Antibody Fv variants against the HrpF protein

The HrpF target sequence: MSIAQISLPKGVGPHAEKLFDAITQASNADELNRAGGKAEGFVLGLESTKAIKSQVAESLYVAYDDAASQRAAELA

The starting Fv: VH: QVQLVQSGAEVKKPGASVKVSCKAFGYTFTRYAIHWVRQAPGQGLEWVGWIDPNNGETNYAQKFQGRVTMTRDTSISTAYMELSRLRSDDTAVYYCARFTNWIQYLGIWGQGTMVTVSS VL: DIQMTQSPSSVSASVGDRVTIACRASESNGYDFNWYQQRPGKAPQLLIYADDTLQSGVPSRFSGSGSGTDFTLTINSLQPEDFATYYCQQYYDNIVTFGGGTKLEIK

A model of the two together, with the target as the first chain:
């Protein structure tokens, strides 16, 4: 998964990273589901307030979904 | 140890092409974009473009559109920048640098490759 | 495209001095500023990211500040190893833009 070119406004990057890390480091399915939900809510909030463009939101959704899918496979 | 190691110096004539390599060590090559930045003698830093090594996607500075091609070979963790139709003002040190996700800075730099274009 | 203007283009200062380098963006877009140090003959190195956060290993005499379009790098108690060129940088809309650089000469 690649997040290398996602252009984010001031203050967004550290929160986006913490949410990403919560997904990749989740120790069980409940933690993973909660982390995934928080990340999706974060992106929805950024997009709905127009803090980010739709293309940026799509890149974030894809990055979070891919990370969650990979972690779910690791926990199985 | 995370590092980027570039190919050696090149001397070219006007009209030729040059291809510079950048080999990554100590990290997962496909997780971070590689940016190319050049610096003419005595001048400032000039961004050339980036490549996403995971899928090969590129973005070039407008000045270089049509003359630059960035590629990668994931099997050897190496990025390439090719600049065509060289002219004397392309004489510069060309750097590759690894983009740090989320915080969006160039955290790891190669040692640079001097490209000299002269008749 | 964003234009980044650094001032001054060069400065001479003595060891122990306080030096301030300015970077101005052509418009406010709400994105972070980063600062790089480049010693003669060497590749640039990240110094400060996210406006004011020091990279690991960077001495506390370096600091960043600013808002909107106006950002500064400050070096308190200048040392001989601080002889270098300094660049501001922003990543916006998938494009990297550098300032023109400020050459710091120690006298």
């Amino acid at each position: 998964m690649s997040i290398a070119q996602i252009s984010l406004p001031k203050g967004v990057g550290p929160h986006a990273e913490k949410l990403f890390d919560a997904i990749t480091q989740a120790s069980n399915a409940d933690e993973l589901n909660r982390a995934g939900g928080k990340a999706e809510g974060f992106v929805l909030g950024l997009e709905s307030t127009k803090a980010i463009k739709s293309q940026v939101a799509e890149s974030l959704y894809v990055a979070y979904d891919d990370a969650a899918s990979q972690r779910a496979a690791e926990l199985a | 140890q995370v590092q980027l190691v570039q190919s050696g110096a090149e001397v070219k004539k006007p009209g030729a092409s040059v291809k510079v390599s950048c080999k990554a060590f100590g990290y997962t090559f496909t997780r971070y974009a590689i940016h190319w930045v050049r610096q003419a003698p005595g001048q400032g830093l000039e961004w050339v473009g980036w490549i996403d090594p995971n899928n090969g996607e590129t973005n070039y500075a407008q000045k270089f559109q049509g003359r630059v091609t960035m590629t990668r070979d994931t099997s050897i963790s190496t990025a390439y920048m090719e600049l065509s139709r060289l002219r004397s003002d392309d004489t510069a040190v060309y750097y590759c640098a690894r983009f740090t996700n989320w915080i969006q800075y160039l955290g790891i730099w190669g040692q640079g490759t001097m490209v000299t274009v002269s008749s | 495209d964003i234009q980044m203007t650094q001032s001054p283009s060069s400065v001479s200062a003595s060891v122990g001095d306080r030096v301030t380098i300015a970077c101005r963006a052509s418009e406010s877009n709400g994105y972070d500023f980063n600062w790089y140090q480049q010693r003669p003959g060497k590749a640039p190195q990240l110094l400060i990211y996210a406006d004011d956060t020091l990279q690991s290993g960077v001495p506390s005499r370096f600091s960043g500040s600013g808002s909107g379009t106006d950002f500064t790098l400050t070096i308190n108690s200048l040392q001989p190893e601080d002889f270098a060129t300094y660049y501001c940088q922003q990543y916006y809309d998938n494009i990297v833009t550098f300032g023109g650089g400020t050459k710091l000469e120690i006298k």

The site is built around the target's N-terminal stretch, which runs through a short helical turn and a loop from Ile6 to Lys10 before entering a longer helix. In the starting design, CDR-H3 sets H:Trp102 between Ile3 and that helix, while the light chain follows the loop and forms salt bridges with Lys10 and Lys53. Heavy and light chain residues carry the prefixes H: and L:, target residues carry none, and numbering is sequential along each chain. Every structure is modelled, and each statement about binding is a prediction from that model, not a measurement.

Mutant 1. H:Asp52Thr and H:Pro53Ala, made together in CDR-H2, are predicted to strengthen binding over the start. The aspartate's hydrogen bond to Ser2 gives way to threonine resting against Gln5, while H:53 has no lasting target contact in either form. H:Asn101 gains a hydrogen bond to Gln5 and H:Gln104 another to the Ile6 backbone, which may outweigh the loss of packing at Ala4 and of the Lys53 salt bridge. Neither edit can be credited alone, and both pass into the current lead.

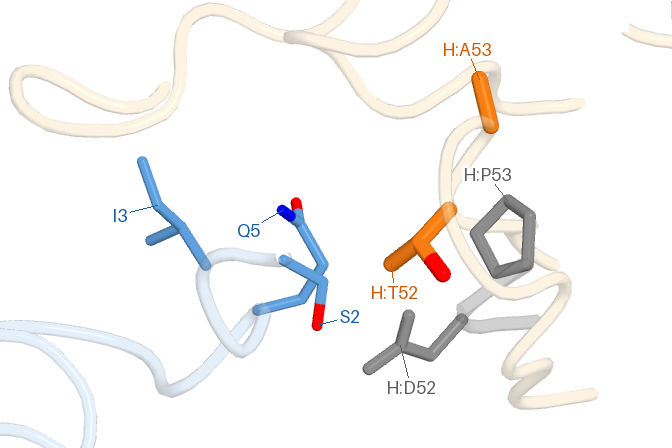
H:Asp52Thr and H:Pro53Ala beside Ser2, Ile3 and Gln5, with old side chains gray, new ones orange and target residues blue. Throughout, dashed lines are the polar contacts of just the one model drawn; the text goes by what most predictions agree on, which may be fewer bonds.

Mutant 2. H:Ala33Thr in CDR-H1 underperforms the current lead in silico. Alanine sits against Gln5, whereas threonine only grazes Ser2, Ala4 and Gln5. L:Tyr91 picks up packing with Gln5, but L:Asn94 loses Ile6. A branched side chain probably fits this spot less neatly than a methyl group, and the alanine stays.

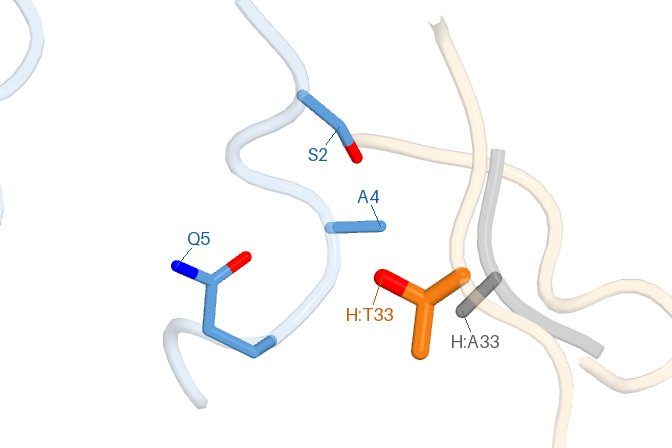
H:Ala33Thr with target Ser2, Ala4 and Gln5.

Mutant 3. L:Asp32Ala in CDR-L1 is expected to help. It removes a salt bridge to Lys10, but alanine still touches the lysine, and L:Asp51 remains to pair with its charge. An additional carboxylate here may cost more to bury than it returns. Elsewhere, H:Glu57 gains packing with Met1, and CDR-H3 trades some packing at Leu8 for contacts with Ala4. This mutant becomes the current lead.

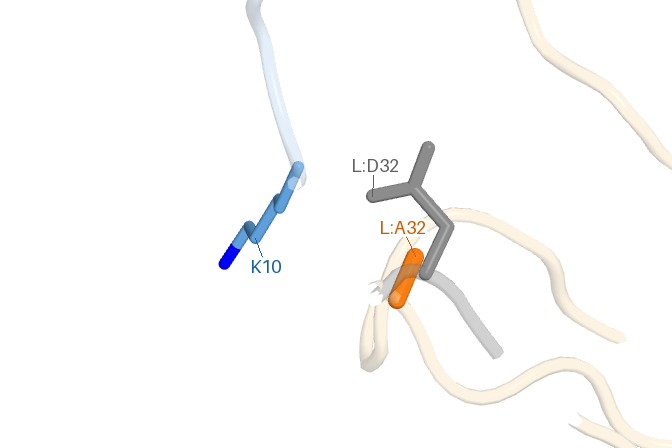
L:Asp32Ala next to target Lys10.

Mutant 4. The CDR-H3 pair H:Phe99Asn and H:Trp102Arg is predicted to weaken binding greatly. Tryptophan covers Ile3, Ala4, Gly13, Ala16, Glu17 and Phe20, and of these arginine retains only Gly13. Asparagine likewise gives up the phenylalanine's contact with Gln5. A flexible, charged side chain seems a poor match for this largely nonpolar patch, although the effects of the two edits cannot be separated.

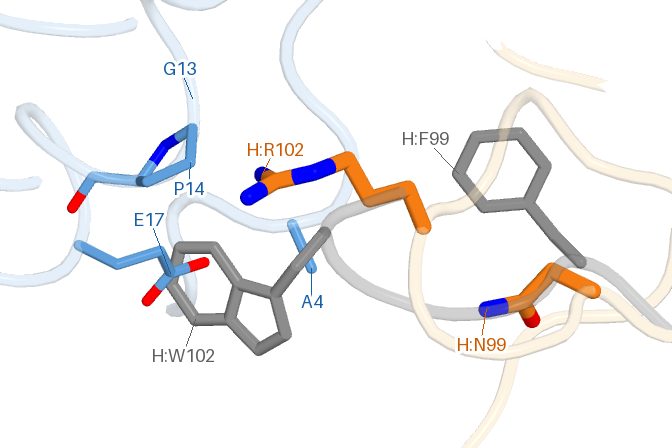
H:Trp102Arg and H:Phe99Asn near Ala4, Gly13, Pro14 and Glu17, with the old binder laid onto the new pose.

Mutant 5. Combining H:Trp50Ser with L:Tyr92Glu underperforms badly in silico. In the current lead, the tryptophan lies against Met1 and Gln5, and the tyrosine only brushes Ser7 and Lys53. The mutant cannot be placed reliably on the target, so its contacts are unknown. Both edits exchange an aromatic ring for a polar group, and either could be responsible.

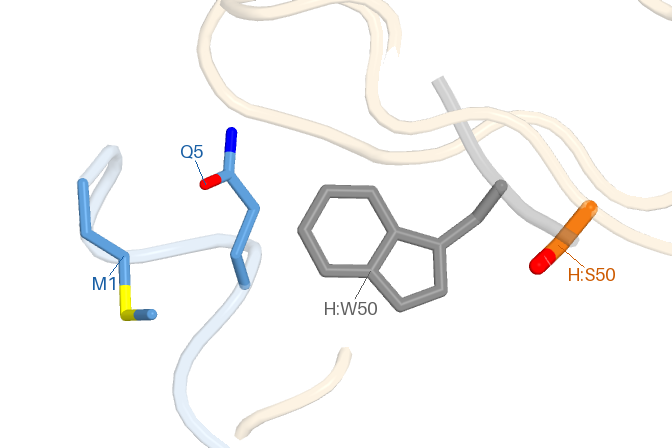
H:Trp50Ser with target Met1 and Gln5.

Mutant 6. On its own, L:Tyr92His in CDR-L3 is expected to hurt severely. No dependable model of the complex emerges, and the tyrosine's glancing contacts with Ser7 and Lys53 do not explain so large an effect. It may support the shape of a loop whose neighbouring residues bond to the target.

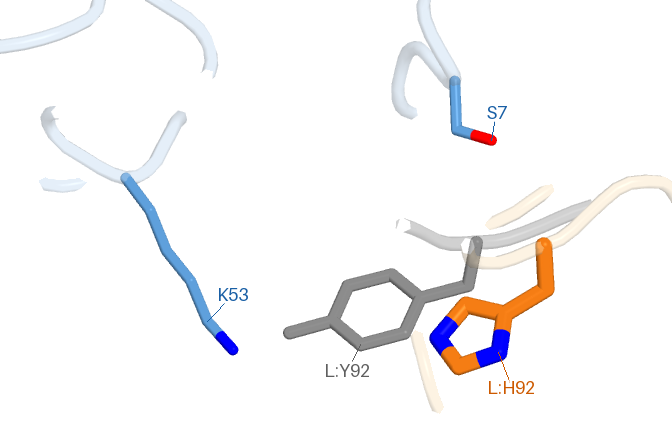
L:Tyr92His near target Ser7 and Lys53.

Mutant 7. H:Gln104Ile together with L:Asp93Thr is predicted to weaken binding sharply. In the current lead, the glutamine hydrogen-bonds to the backbone of Ala4, Ile6 and Leu8, while the aspartate pairs with Lys53 and bonds to Ser7 through its own main chain. The mutant's placement is uncertain. Isoleucine has no polar side-chain group and threonine no charge, so either substitution could plausibly do damage.

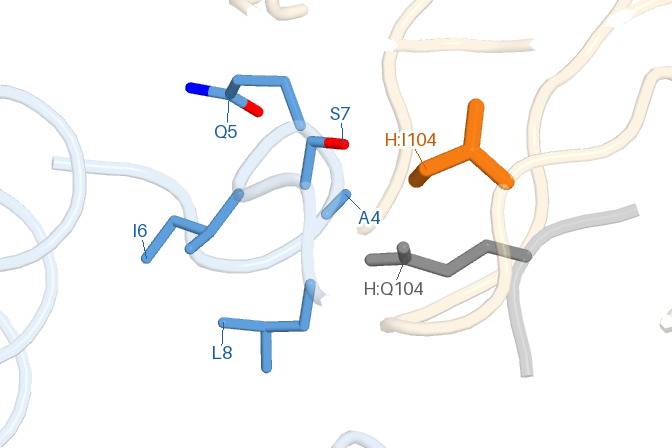
H:Gln104Ile alongside the target stretch from Ala4 to Leu8.

Mutant 8. L:Asn94Ile in CDR-L3 underperforms by a wide margin in silico. Asparagine ties down both the backbone and the side chain of Ser7, whereas isoleucine keeps only the hydrogen bond made by its own main chain. The heavy chain also loses some packing with Met1 and Gln5. The missing amide is the likeliest cause.

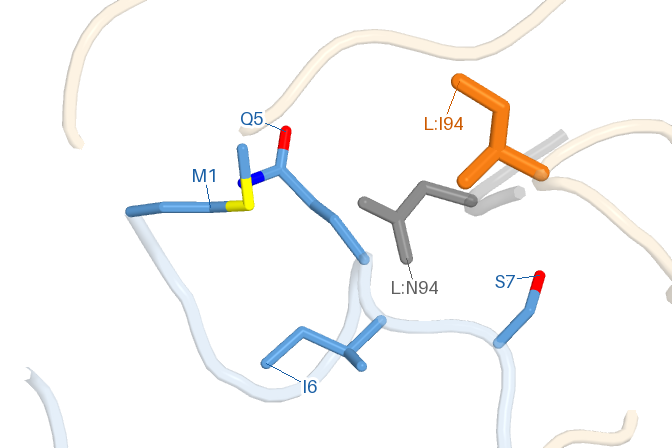
L:Asn94Ile with target Met1, Gln5, Ile6 and Ser7.

Mutant 9. With L:Ala32Trp, binding is predicted to weaken a great deal. The indole contacts Lys10, as alanine does, but L:Asp51 loses its packing against that lysine. Farther off, H:Trp102 leaves Phe20 and gains a hydrogen bond to Glu17, and H:Gln104 lets go of the Ala4 backbone. The large ring probably crowds Lys10 and disturbs the wider fit.

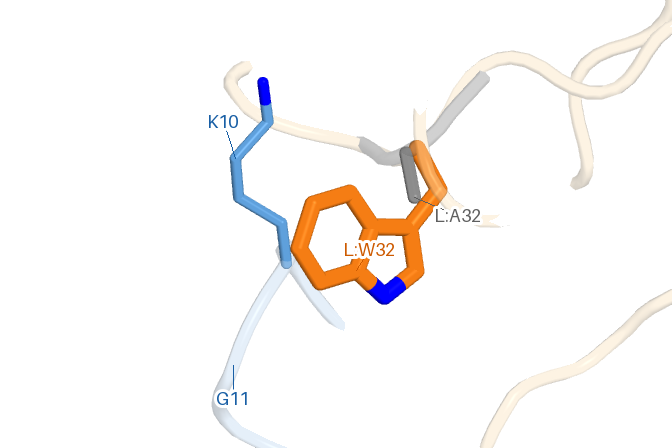
L:Ala32Trp beside target Lys10 and Gly11.

Mutant 10. At the same position, L:Ala32His is expected to hurt. Histidine still meets Lys10, and the only contact lost is the distant one between H:Thr52 and Gln5, so the contacts explain little. Since alanine ranks above aspartate, histidine and tryptophan, the simplest reading is that this position prefers a small side chain.

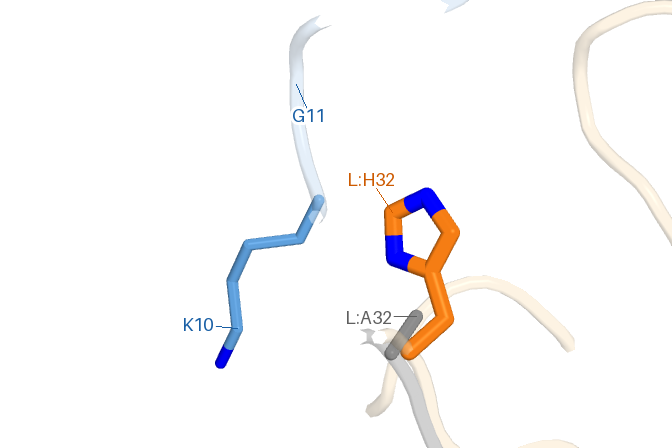
L:Ala32His beside target Lys10 and Gly11.

Mutant 11. The CDR-L1 edits L:Gly30Lys and L:Tyr31Arg heavily underperform the current lead in silico. Glycine shares a main-chain hydrogen bond with Lys10, and tyrosine lies along Ser7, Leu8 and Pro9 while bonding to the Ser7 backbone. The mutant has no trustworthy bound arrangement. Loss of the ring, reduced backbone freedom and added positive charge near Lys10 are all possible reasons.

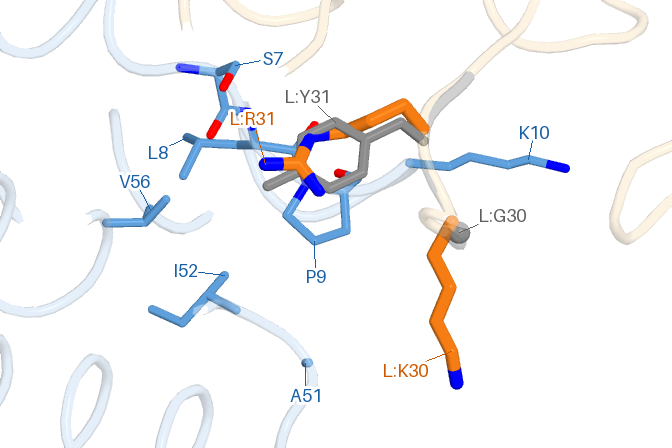
L:Tyr31Arg and L:Gly30Lys laid onto the earlier design's pose, with target Ser7 to Lys10, Ala51, Ile52 and Val56.

Mutant 12. H:Trp50Lys in CDR-H2 is predicted to weaken binding drastically. Tryptophan offers Met1 and Gln5 a broad, rigid surface, and with lysine the complex cannot be modelled with confidence. This edit isolates the position, as mutant 5 does not, and suggests that the ring matters, whether for touching the target or for supporting the binder's own loops.

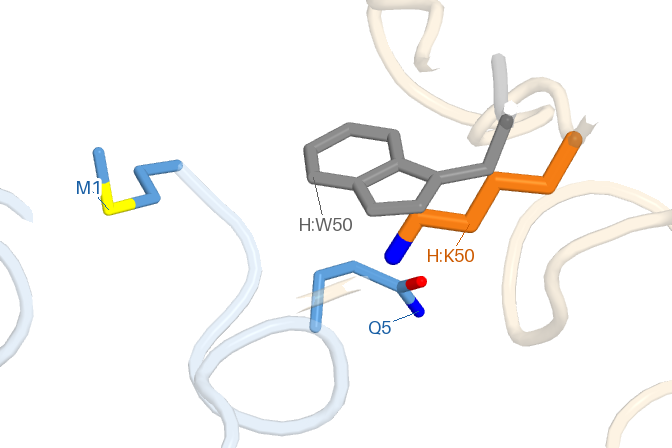
H:Trp50Lys with target Met1 and Gln5.

Mutant 13. Farther along CDR-H2, H:Glu57Met underperforms in silico. Glutamate rests against Met1 and hydrogen-bonds to the backbone of Met1 and Ser2, while methionine finds no stable partner. H:Trp102 also exchanges Ala4 for Leu8. A carboxylate presumably suits the exposed backbone donors at the start of the target chain better than a nonpolar group does.

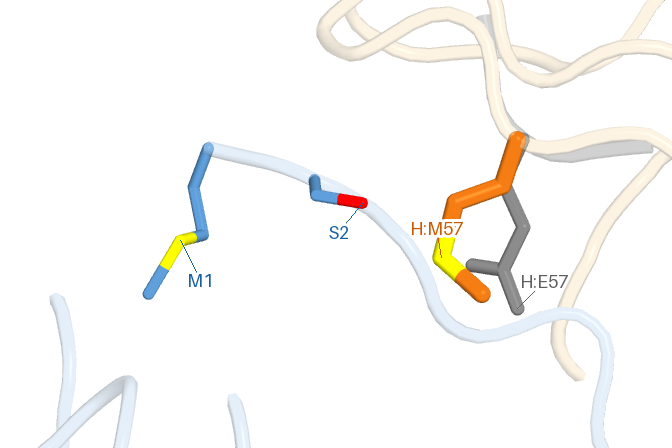
H:Glu57Met near target Met1 and Ser2.

Mutant 14. L:Tyr91Val in CDR-L3 is expected to hurt greatly. Tyrosine lies against Gln5 and Ser7 and hydrogen-bonds to the Gln5 backbone, but valine scarcely reaches either residue. Gln5 also switches its hydrogen bond from H:Asn101 to H:His35. That rearrangement apparently cannot make up for the tyrosine's reach and hydroxyl group.

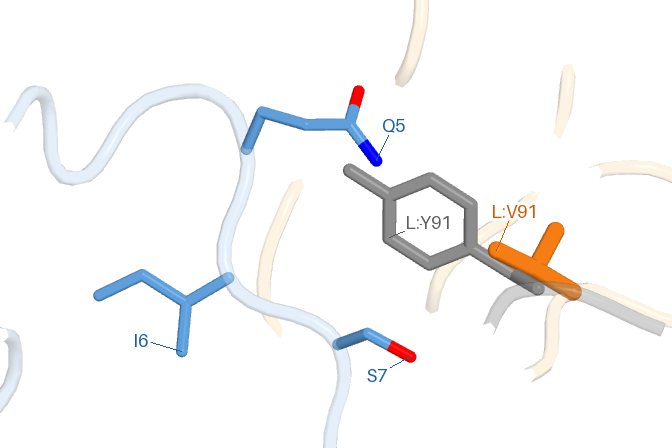
L:Tyr91Val with target Gln5, Ile6 and Ser7.

Mutant 15. For L:Asn94His, the prediction is much weaker binding. Histidine leans on Ser7 without making any of the asparagine's hydrogen bonds, and H:Asn101 loses its bond to Gln5. Taken with the isoleucine mutant, this suggests that polarity alone is insufficient and that Ser7 needs the size and geometry of the short amide.

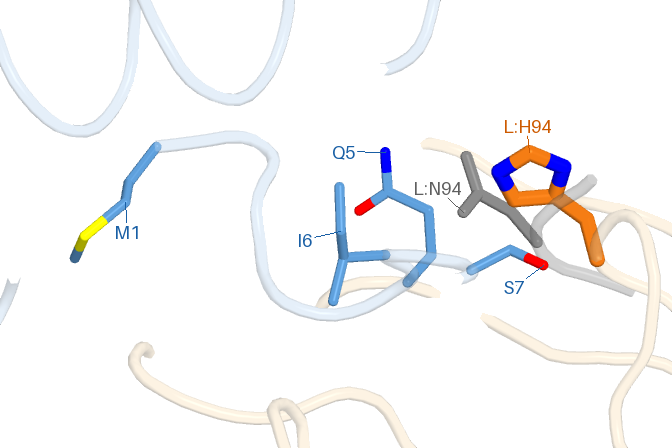
L:Asn94His with target Met1, Gln5, Ile6 and Ser7.

Mutant 16. L:Ala50Glu in CDR-L2 and L:Asp93Trp in CDR-L3 together underperform in silico. Alanine only skims Lys10, whereas glutamate lies against it and bonds to the Gly11 backbone. Tryptophan keeps the main-chain bond to Ser7 and spreads over Lys53, Gln55 and Val56. However, the Lys53 salt bridge disappears, along with some heavy chain contacts to Met1, Ala4 and Gln5. The added surface seems not to repay those losses, though neither edit can be singled out.

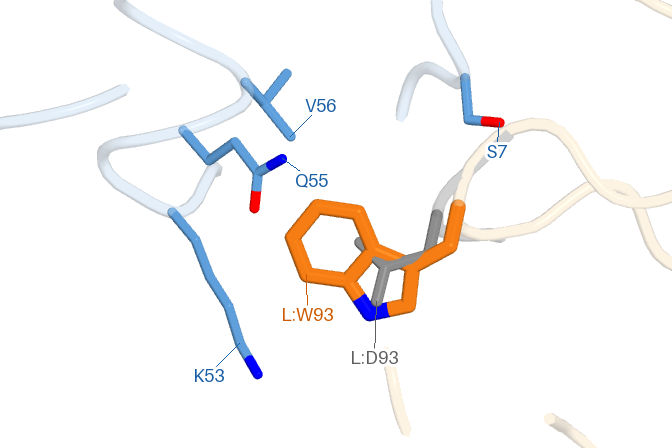
L:Asp93Trp with target Ser7, Lys53, Gln55 and Val56.

Mutant 17. H:Trp102Tyr in CDR-H3 outperforms the current lead in silico. Tyrosine no longer reaches Phe20, but it still covers Ile3, Ala4, Gly13, Ala16 and Glu17, and its main chain now hydrogen-bonds to that of Ala4. H:Gln104 gives up its own Ala4 bond and settles against Ser7, while H:Trp50 loses Gln5. The smaller ring may let the loop sit closer while preserving the aromatic packing. The edit is carried forward.

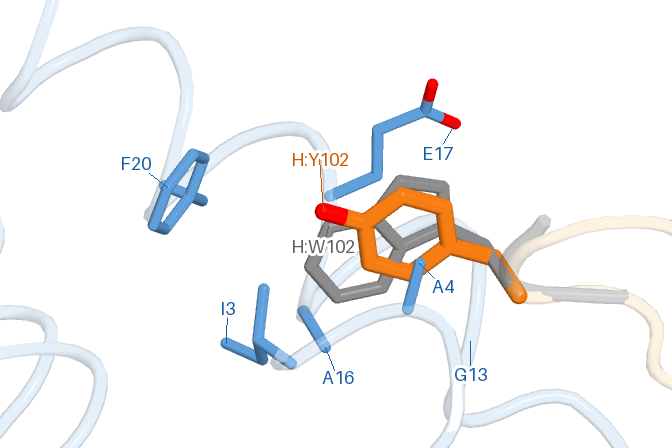
H:Trp102Tyr among target Ile3, Ala4, Gly13, Ala16, Glu17 and Phe20.

Mutant 18. H:Gln104Asn is predicted to weaken binding substantially. Glutamine bridges the backbones of Ile6 and Leu8, whereas asparagine, a methylene shorter, keeps Leu8 and bonds to Ser7 in place of Ile6. The binder shifts on the target, losing heavy chain packing at Met1 and the bond from H:Asn101 to Gln5. Side-chain length thus appears to matter even when the amide is retained.

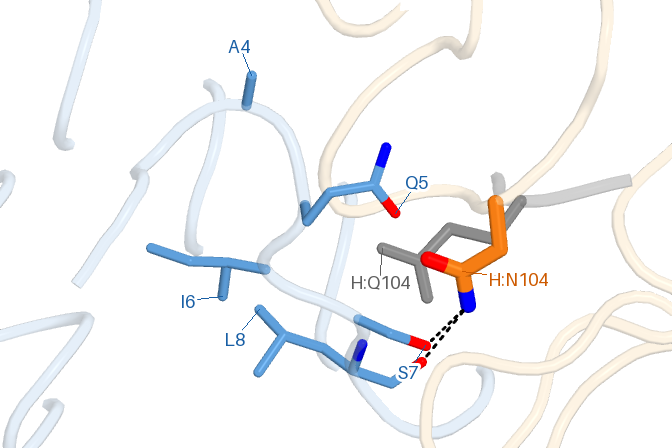
H:Gln104Asn alongside the target stretch from Ala4 to Leu8.

The best design overall is mutant 17, which carries H:Asp52Thr, H:Pro53Ala, H:Trp102Tyr and L:Asp32Ala. It is predicted to bind far better than the start, and its interface is modelled with confidence.

The final Fv: VH: QVQLVQSGAEVKKPGASVKVSCKAFGYTFTRYAIHWVRQAPGQGLEWVGWITANNGETNYAQKFQGRVTMTRDTSISTAYMELSRLRSDDTAVYYCARFTNYIQYLGIWGQGTMVTVSS VL: DIQMTQSPSSVSASVGDRVTIACRASESNGYAFNWYQQRPGKAPQLLIYADDTLQSGVPSRFSGSGSGTDFTLTINSLQPEDFATYYCQQYYDNIVTFGGGTKLEIK

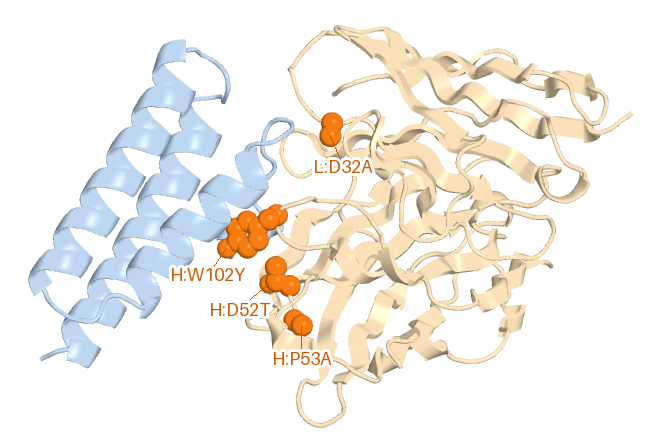
The whole final complex, with the target pale blue, the binder pale orange and side chains that differ from the start as orange spheres.

The predictions favor a binder that follows the target's N-terminal stretch with precisely placed hydrogen bonds, many of them to backbone. That means glutamate at H:57 near Met1, glutamine at H:104 to span Ile6 and Leu8, tyrosine at L:91 for Gln5, and asparagine at L:94 for Ser7. They also favor aromatic surfaces, with tryptophan at H:50 beside Met1 and a ring at H:102 between Ile3 and the helix, where tyrosine does better than tryptophan. L:Tyr92 is worth keeping despite its slight contact. H:Phe99, L:Gly30, L:Tyr31 and L:Asp93 also look useful, though they are changed only in paired edits.

Small side chains are preferred at H:33 beside Gln5 and at L:32 beside Lys10, where L:Asp51 appears to supply enough negative charge. Threonine and alanine at H:52 and H:53 are favored as a pair. The predictions argue against enlarging H:33 or L:32, replacing the interface aromatics with small or charged residues, and altering the reach of the amides that hold the loop. Extra contact area is not expected to help when it comes at the price of those well-placed polar bonds.